How can a small protein grip a helical surface where greasy and charged side chains lie side by side? Burying nonpolar groups pays, but stripping water from a charge is costly unless a partner takes its place. Here the surface belongs to a bacterial HEPN domain-containing protein, and the design is a 63-residue minibinder.

Target sequence: MKRIALEWISKAEGDFAIVERESRVRKNRNNDAICFHAQQCAEKYLKARLAEAEKAFPKIHDLTVLLDMVQKLEPMWEIHRRDLAFLTDFAVKFRYPGESANAATALEARNLCKAFRKTVRDSLGLHKQ

Starting binder: LAEEAERLYREVHANASPKAQRFLRALKARDDRDVARAGPEARRRDLKYIIRLYKKLLVYVLQ

Predicted complex (target, then binder):
């Protein structure tokens, strides 16, 4: 696997660790952080796949645009399109005052992120992490 | 629309790898629940999307 792809995966795993740890918090859980880092994890995994293929990509948060760019490489990832569209807004949605994620939204974001992470890791031959 | 989606699902699932079959089954269960709960307009949109998705996947799994 290319070094740059491994670096993207390392950053994505940092986001996933935050998602998993915060999801276990029982008091004052930060649902906004769960949603944000779930989106970041998915974004970085998409970028890791593009970097492995030596494809340039824009500096964007729209996961469906990134998915379009990987479509010919990974046609079966299309099953995640609705999930990635759901996550896409979380890059900015809860960054500022006025909106906060509820527990149900954070749980959905975590579950969708975890499922997509497994798909990408399986495709990259990283089954045991 | 629902009959077409079901037919396409069965064909995609039959041609998919065992790992993909497990994931497709879970995804279908979720999508069927969402469609059953939707109003008529949303149900139509969801079924059209699901049909388009399965058609794309079918081209891939038959190659």
């Amino acid at each position: 696997m290319k070094r740059i792809a491994l670096e993207w995966i390392s950053k994505a795993e940092g986001d996933f660790a935050i998602v998993e740890r915060e999801s276990r918090v029982r008091k004052n859980r930060n649902n906004d952080a769960i949603c944000f880092h779930a989106q970041q994890c998915a974004e970085k995994y998409l970028k890791a796949r593009l970097a492995e293929a030596e494809k340039a990509f824009p500096k964007i948060h729209d996961l469906t645009v990134l998915l379009d760019m990987v479509q010919k490489l990974e046609p079966m990832w299309e099953i995640h399109r609705r999930d990635l569209a759901f996550l896409t807004d979380f890059a900015v949605k809860f960054r500022y005052p006025g909106e906060s994620a509820n527990a149900a939204t954070a749980l959905e974001a975590r579950n969708l992120c975890k499922a997509f992470r497994k798909t990408v890791r399986d495709s990259l031959g990283l089954h045991k992490q | 629309l629902a009959e077409e989606a079901e037919r396409l699902y069965r064909e995609v699932h039959a041609n998919a790898s065992p790992k993909a079959q497990r994931f497709l089954r879970a995804l279908k269960a979720r999508d069927d629940r969402d469609v059953a709960r939707a109003g008529p307009e949303a149900r139509r949109r969801d079924l059209k999307y699901i049909i388009r998705l399965y058609k794309k996947l079918l081209v891939y799994v038959l190659q």

All structures and binding outcomes here are computer predictions, not measurements. Each candidate is made from the best design so far, the parent, and compared with it.

## Candidate 1

Problem: What does Y60R, trading a ring for a positive charge in the binder's third helix, do?

Solution: The swap is disfavored by the calculation. Neither this candidate nor the parent can be placed reliably on the target, so contacts offer no explanation.

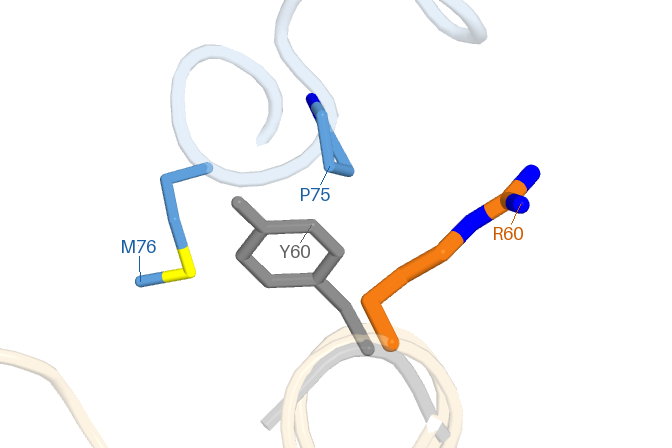
Y60R near target Pro75 and Met76, with the old side chain gray, the new one orange and target residues blue. Here and below, any dashes link polar atoms that lie close in one sampled model; the text follows the consensus of the predictions, so the two can differ.

## Candidate 2

Problem: In the same helix, how does the larger, aromatic side chain of L53F fare?

Solution: It is predicted to impair binding. Phenylalanine keeps leucine's greasiness, so shape may matter, but there is no trustworthy complex to inspect.

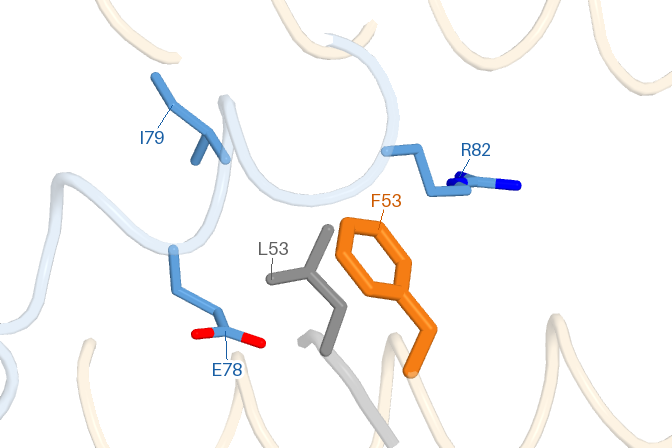
L53F with target Glu78, Ile79 and Arg82.

## Candidate 3

Problem: What follows when D46W replaces a small acid in helix 3 with a large ring?

Solution: The calculation is essentially indifferent, and the parent stays. The binder's placement remains uncertain with either side chain.

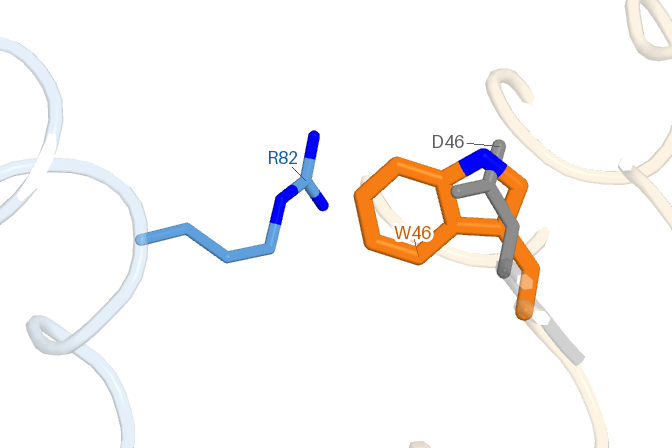
D46W beside target Arg82.

## Candidate 4

Problem: How does binder position 53 respond to a charge, as in L53R?

Solution: The swap is computed to be unfavorable. Losing a nonpolar side chain may be the cost, though no dependable contacts are available to confirm it.

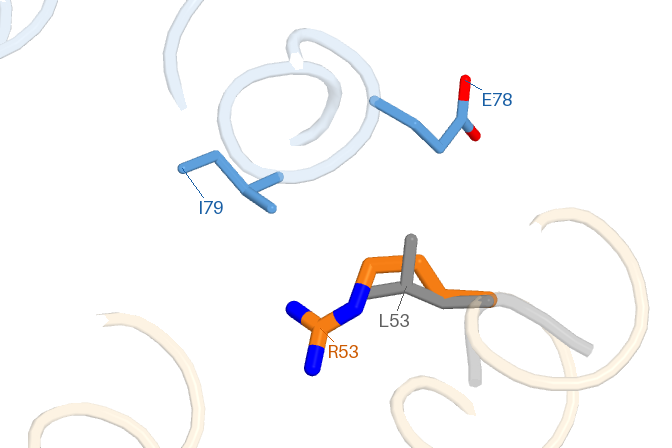
L53R with target Glu78 and Ile79.

## Candidate 5

Problem: What about L53Y, a ring tipped with a hydroxyl?

Solution: This is predicted to be damaging, again without a settled binding geometry. Leucine outranks both aromatics and arginine, suggesting a preference for an uncharged aliphatic chain.

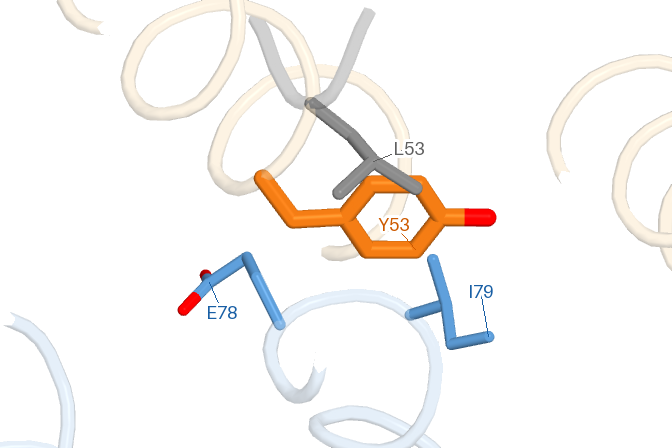
L53Y with target Glu78 and Ile79.

## Candidate 6

Problem: What happens when L27R puts a positive charge in the binder's second helix?

Solution: The swap is strongly favored by the calculation and becomes the parent. The binder now has a defined position, with its Arg27 lying against target Ile79 and hydrogen bonding to that residue's backbone. Arginine's hydrocarbon stem can supply nonpolar contact while its tip donates a bond that leucine cannot, which plausibly fixes the helix in place.

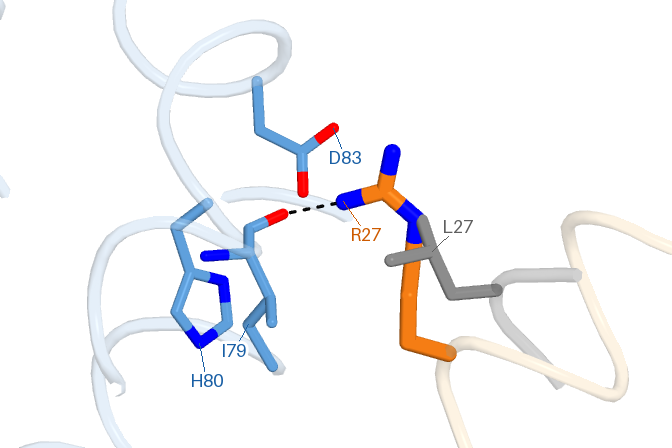
L27R with target Ile79, His80 and Asp83.

## Candidate 7

Problem: How does D46N+Y49W, removing a charge and enlarging a ring in helix 3, compare?

Solution: The pair is predicted to impair binding severely. Binder Asp46 grazes target Arg82, whereas Asn46 makes no lasting contact; either ring at 49 rests against Arg82. Elsewhere, binder Phe23 leaves target Met76 and binder Arg22 loses its salt bridge to target Asp122. New contacts, including a bridge from binder Arg27 to target Asp83, apparently do not compensate. Neither swap can be blamed alone.

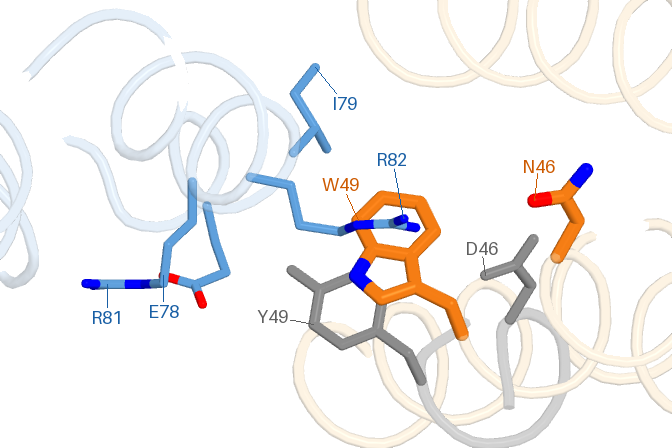
D46N+Y49W with target Glu78, Ile79, Arg81 and Arg82.

## Candidate 8

Problem: What comes of F23M+L53M, placing methionine in both helix 2 and helix 3?

Solution: Predicted binding improves greatly, and both swaps are carried forward. Binder Met23 keeps phenylalanine's contacts with target Met76 and Ile79 but not Thr119, while binder Met53, like leucine, meets target Glu78 and Ile79.

Salt bridges appear from binder Arg27, Arg30 and Asp31 to target Asp83, Glu108 and Arg82, respectively. Binder Arg22 loses its bridge to target Asp122 but also escapes the like charge of target Lys118. Flexible methionines may let the helices settle more comfortably, though their separate contributions are unknown.

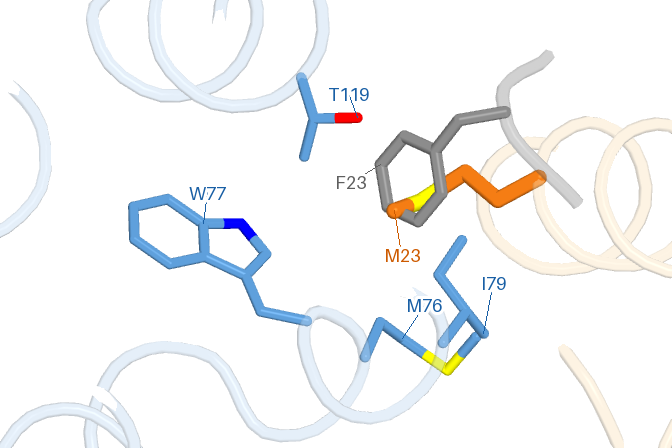
F23M with target Met76, Trp77, Ile79 and Thr119.

## Candidate 9

Problem: What is the effect of R30H, a shorter and mostly neutral side chain in helix 2?

Solution: It is predicted to be tolerated, without gain, so the parent stays. Binder Arg30 pairs with target Glu108 and leans on Leu112; histidine only brushes Leu112. A new salt bridge between binder Asp46 and target Arg82 may offset the loss, or the original pairing may be worth little.

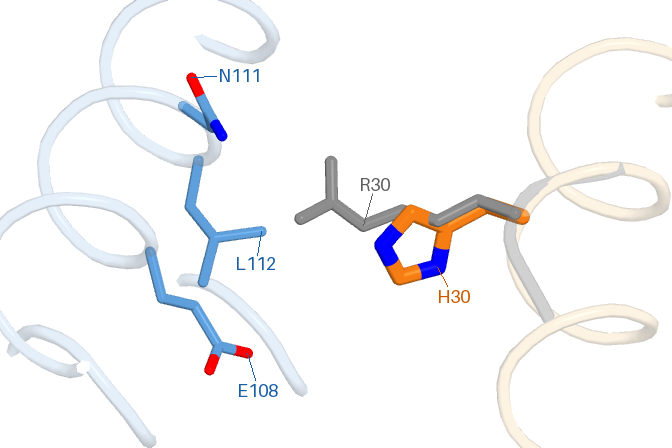
R30H with target Glu108, Asn111 and Leu112.

## Candidate 10

Problem: How does A20I+I50N fare, adding bulk in helix 2 and polarity in helix 3?

Solution: The calculation strongly disfavors it. Binder residue 20 still meets target Met76, and binder residue 50 still skims target Arg82. Binder Leu24, however, shifts from target Met76 to Ile79, and binder Asp46 gains a bridge to Arg82. Crowding near Met76 or poorer helix support from asparagine could be responsible; the pair cannot distinguish them.

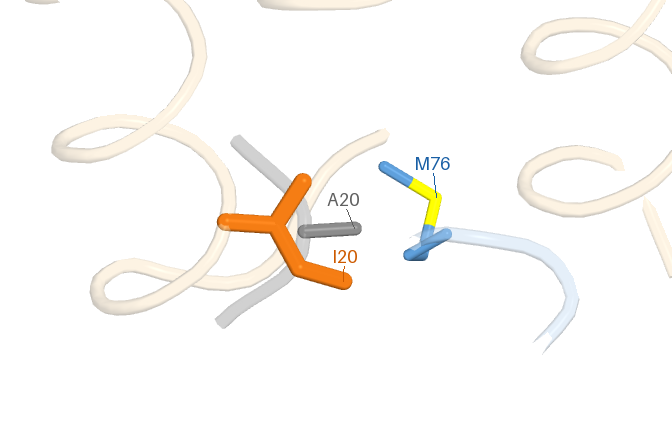
A20I beside target Met76.

## Candidate 11

Problem: What if L24G removes a helix 2 side chain altogether?

Solution: The result is computed to be highly unfavorable. Binder Leu24 nestles against target Met76, while glycine keeps no stable contact. Lost nonpolar burial is a likely cause, and glycine's flexibility may also loosen the helix.

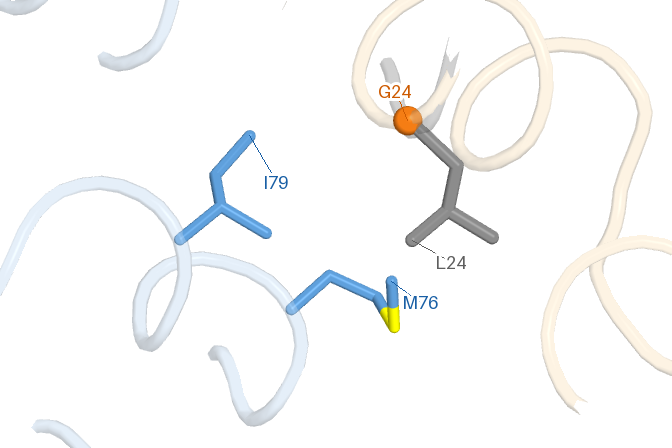
L24G with target Met76 and Ile79.

## Candidate 12

Problem: What if Y49A trims a helix 3 ring to a methyl group?

Solution: The swap is predicted to be advantageous and joins the parent. Binder Tyr49 lies against target Arg81 and Arg82; alanine retains only Arg82, and binder Arg30 loses its bridge to target Glu108. These losses do not explain the gain. Perhaps alanine steadies the helix or leaves the target's arginines more room.

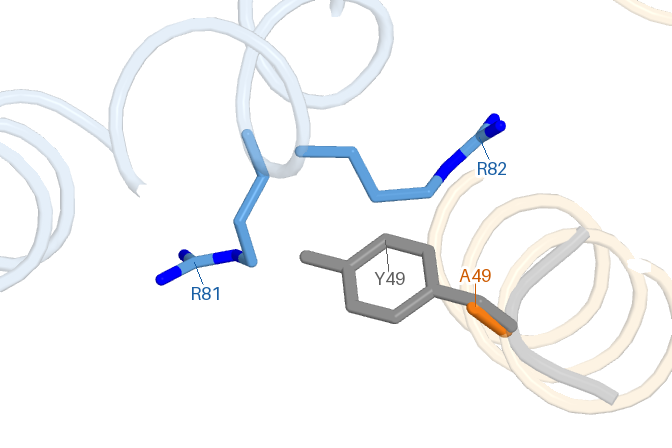
Y49A with target Arg81 and Arg82.

## Candidate 13

Problem: One residue along, how is the broad ring of I50W received?

Solution: It is predicted to be very damaging. Binder Ile50 makes glancing contact with target Arg82, and tryptophan presses against it more fully, so added contact is no guarantee of benefit. The ring may disturb how the binder's own helices fit together.

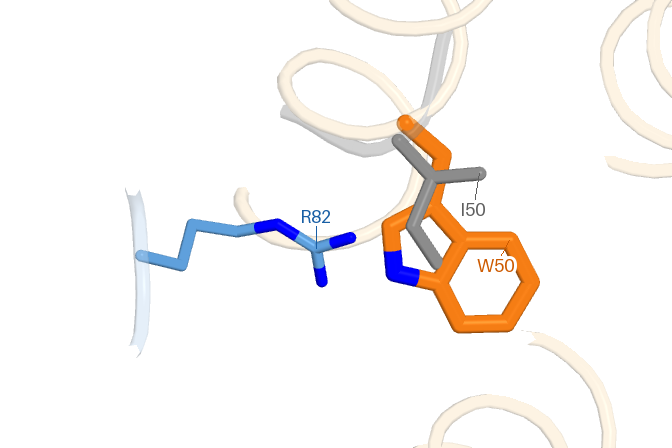
I50W beside target Arg82.

## Candidate 14

Problem: What does R30H+D34N do by removing opposite charges from helix 2?

Solution: The pair is computed to be roughly neutral and is not kept. In this parent, binder Arg30 bridges to target Asp83; histidine only grazes Asp83, Glu108 and Leu112. Binder residue 34 has no persistent target contact in either form. The salt bridge at position 30 again looks dispensable.

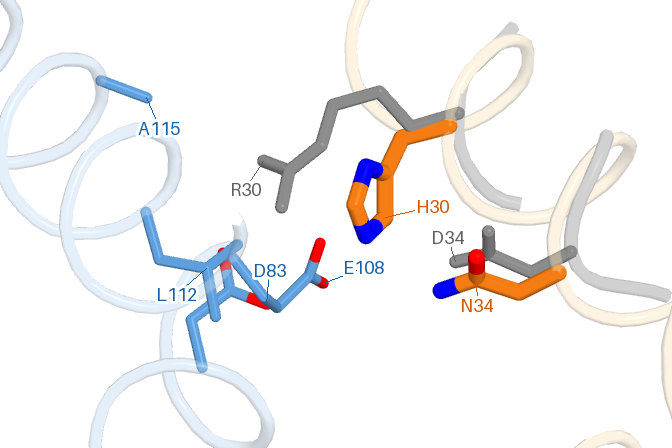
R30H+D34N with target Asp83, Glu108, Leu112 and Ala115.

## Candidate 15

Problem: With the binder's position now defined, how does M53Y fare?

Solution: It is heavily disfavored by the calculation. Tyrosine meets target Glu78 and Ile79 as methionine does, but binder Leu57 loses contact with Glu78. Bridges from binder Arg30 to target Glu108 and binder Asp46 to target Arg82 do not rescue it. A rigid ring probably fits poorly here, consistent with L53F and L53Y.

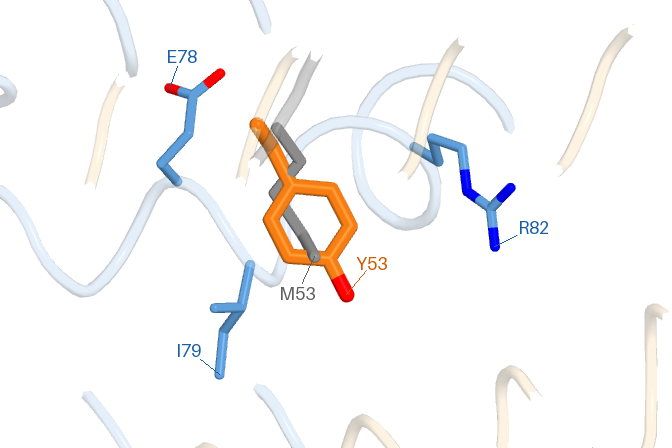
M53Y with target Glu78, Ile79 and Arg82.

## Candidate 16

Problem: What results from K19M+Y60R, taking a positive charge from helix 2 and adding one to helix 3?

Solution: The combination is predicted to impair binding. Binder Lys19 lightly contacts target Asp122 and Ser123, which methionine does not. Binder Tyr60 covers target Pro75 and Met76; arginine keeps Pro75, hydrogen bonds to its backbone, reaches Gln71 and bridges to Glu78, but abandons Met76. Binder Ala49 also parts from target Arg82. Uncovering Met76 may outweigh the polar gains, in keeping with the earlier Y60R result, although K19M could contribute.

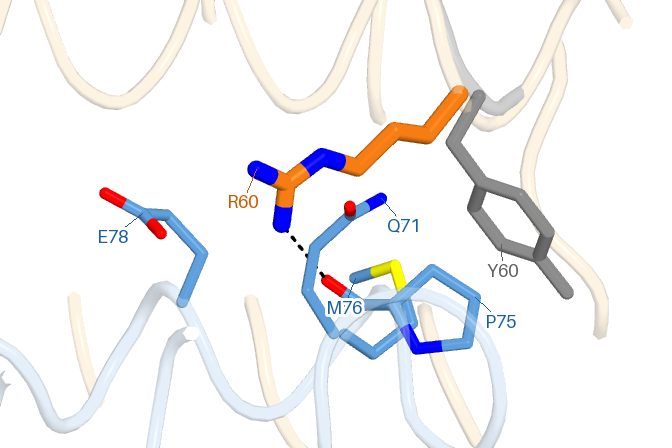
Y60R with target Gln71, Pro75, Met76 and Glu78.

## What this target wants

The best design is candidate 12, carrying F23M+L27R+Y49A+L53M. It is predicted to bind far better than the start, with a confidently modelled interface.

Final binder: LAEEAERLYREVHANASPKAQRMLRARKARDDRDVARAGPEARRRDLKAIIRMYKKLLVYVLQ

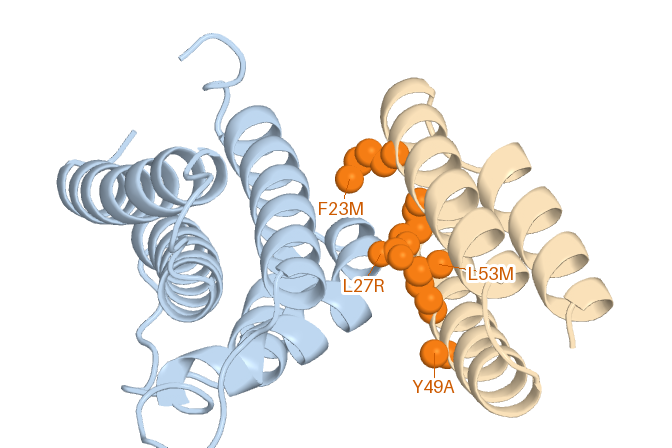
The final complex, with the target pale blue, the binder pale orange and side chains that differ from the start as orange spheres.

The predictions favor a largely nonpolar cover over target Pro75, Met76 and Ile79, supplied by binder Ala20, Met23 and Leu24 on helix 2 and Met53, Leu57 and Tyr60 on helix 3. They prefer leucine's bulk at 24, tyrosine's ring at 60 and flexible methionines at 23 and 53, the latter assessed only together.

Around that patch, they favor binder Arg27, which engages the backbone of target Ile79 and the charge of Asp83. Binder Asp31 and Lys56 pair with target Arg82 and Glu78, though neither is varied, while binder position 30 accepts arginine or histidine. Facing target Arg82, a small alanine is preferred at binder position 49.

The predictions argue against rings or arginine at binder position 53, tryptophan at 50, glycine at 24 and arginine at 60. On this surface, they appear to reward a comfortable nonpolar fit and a well-placed arginine more than extra bulk or additional salt bridges.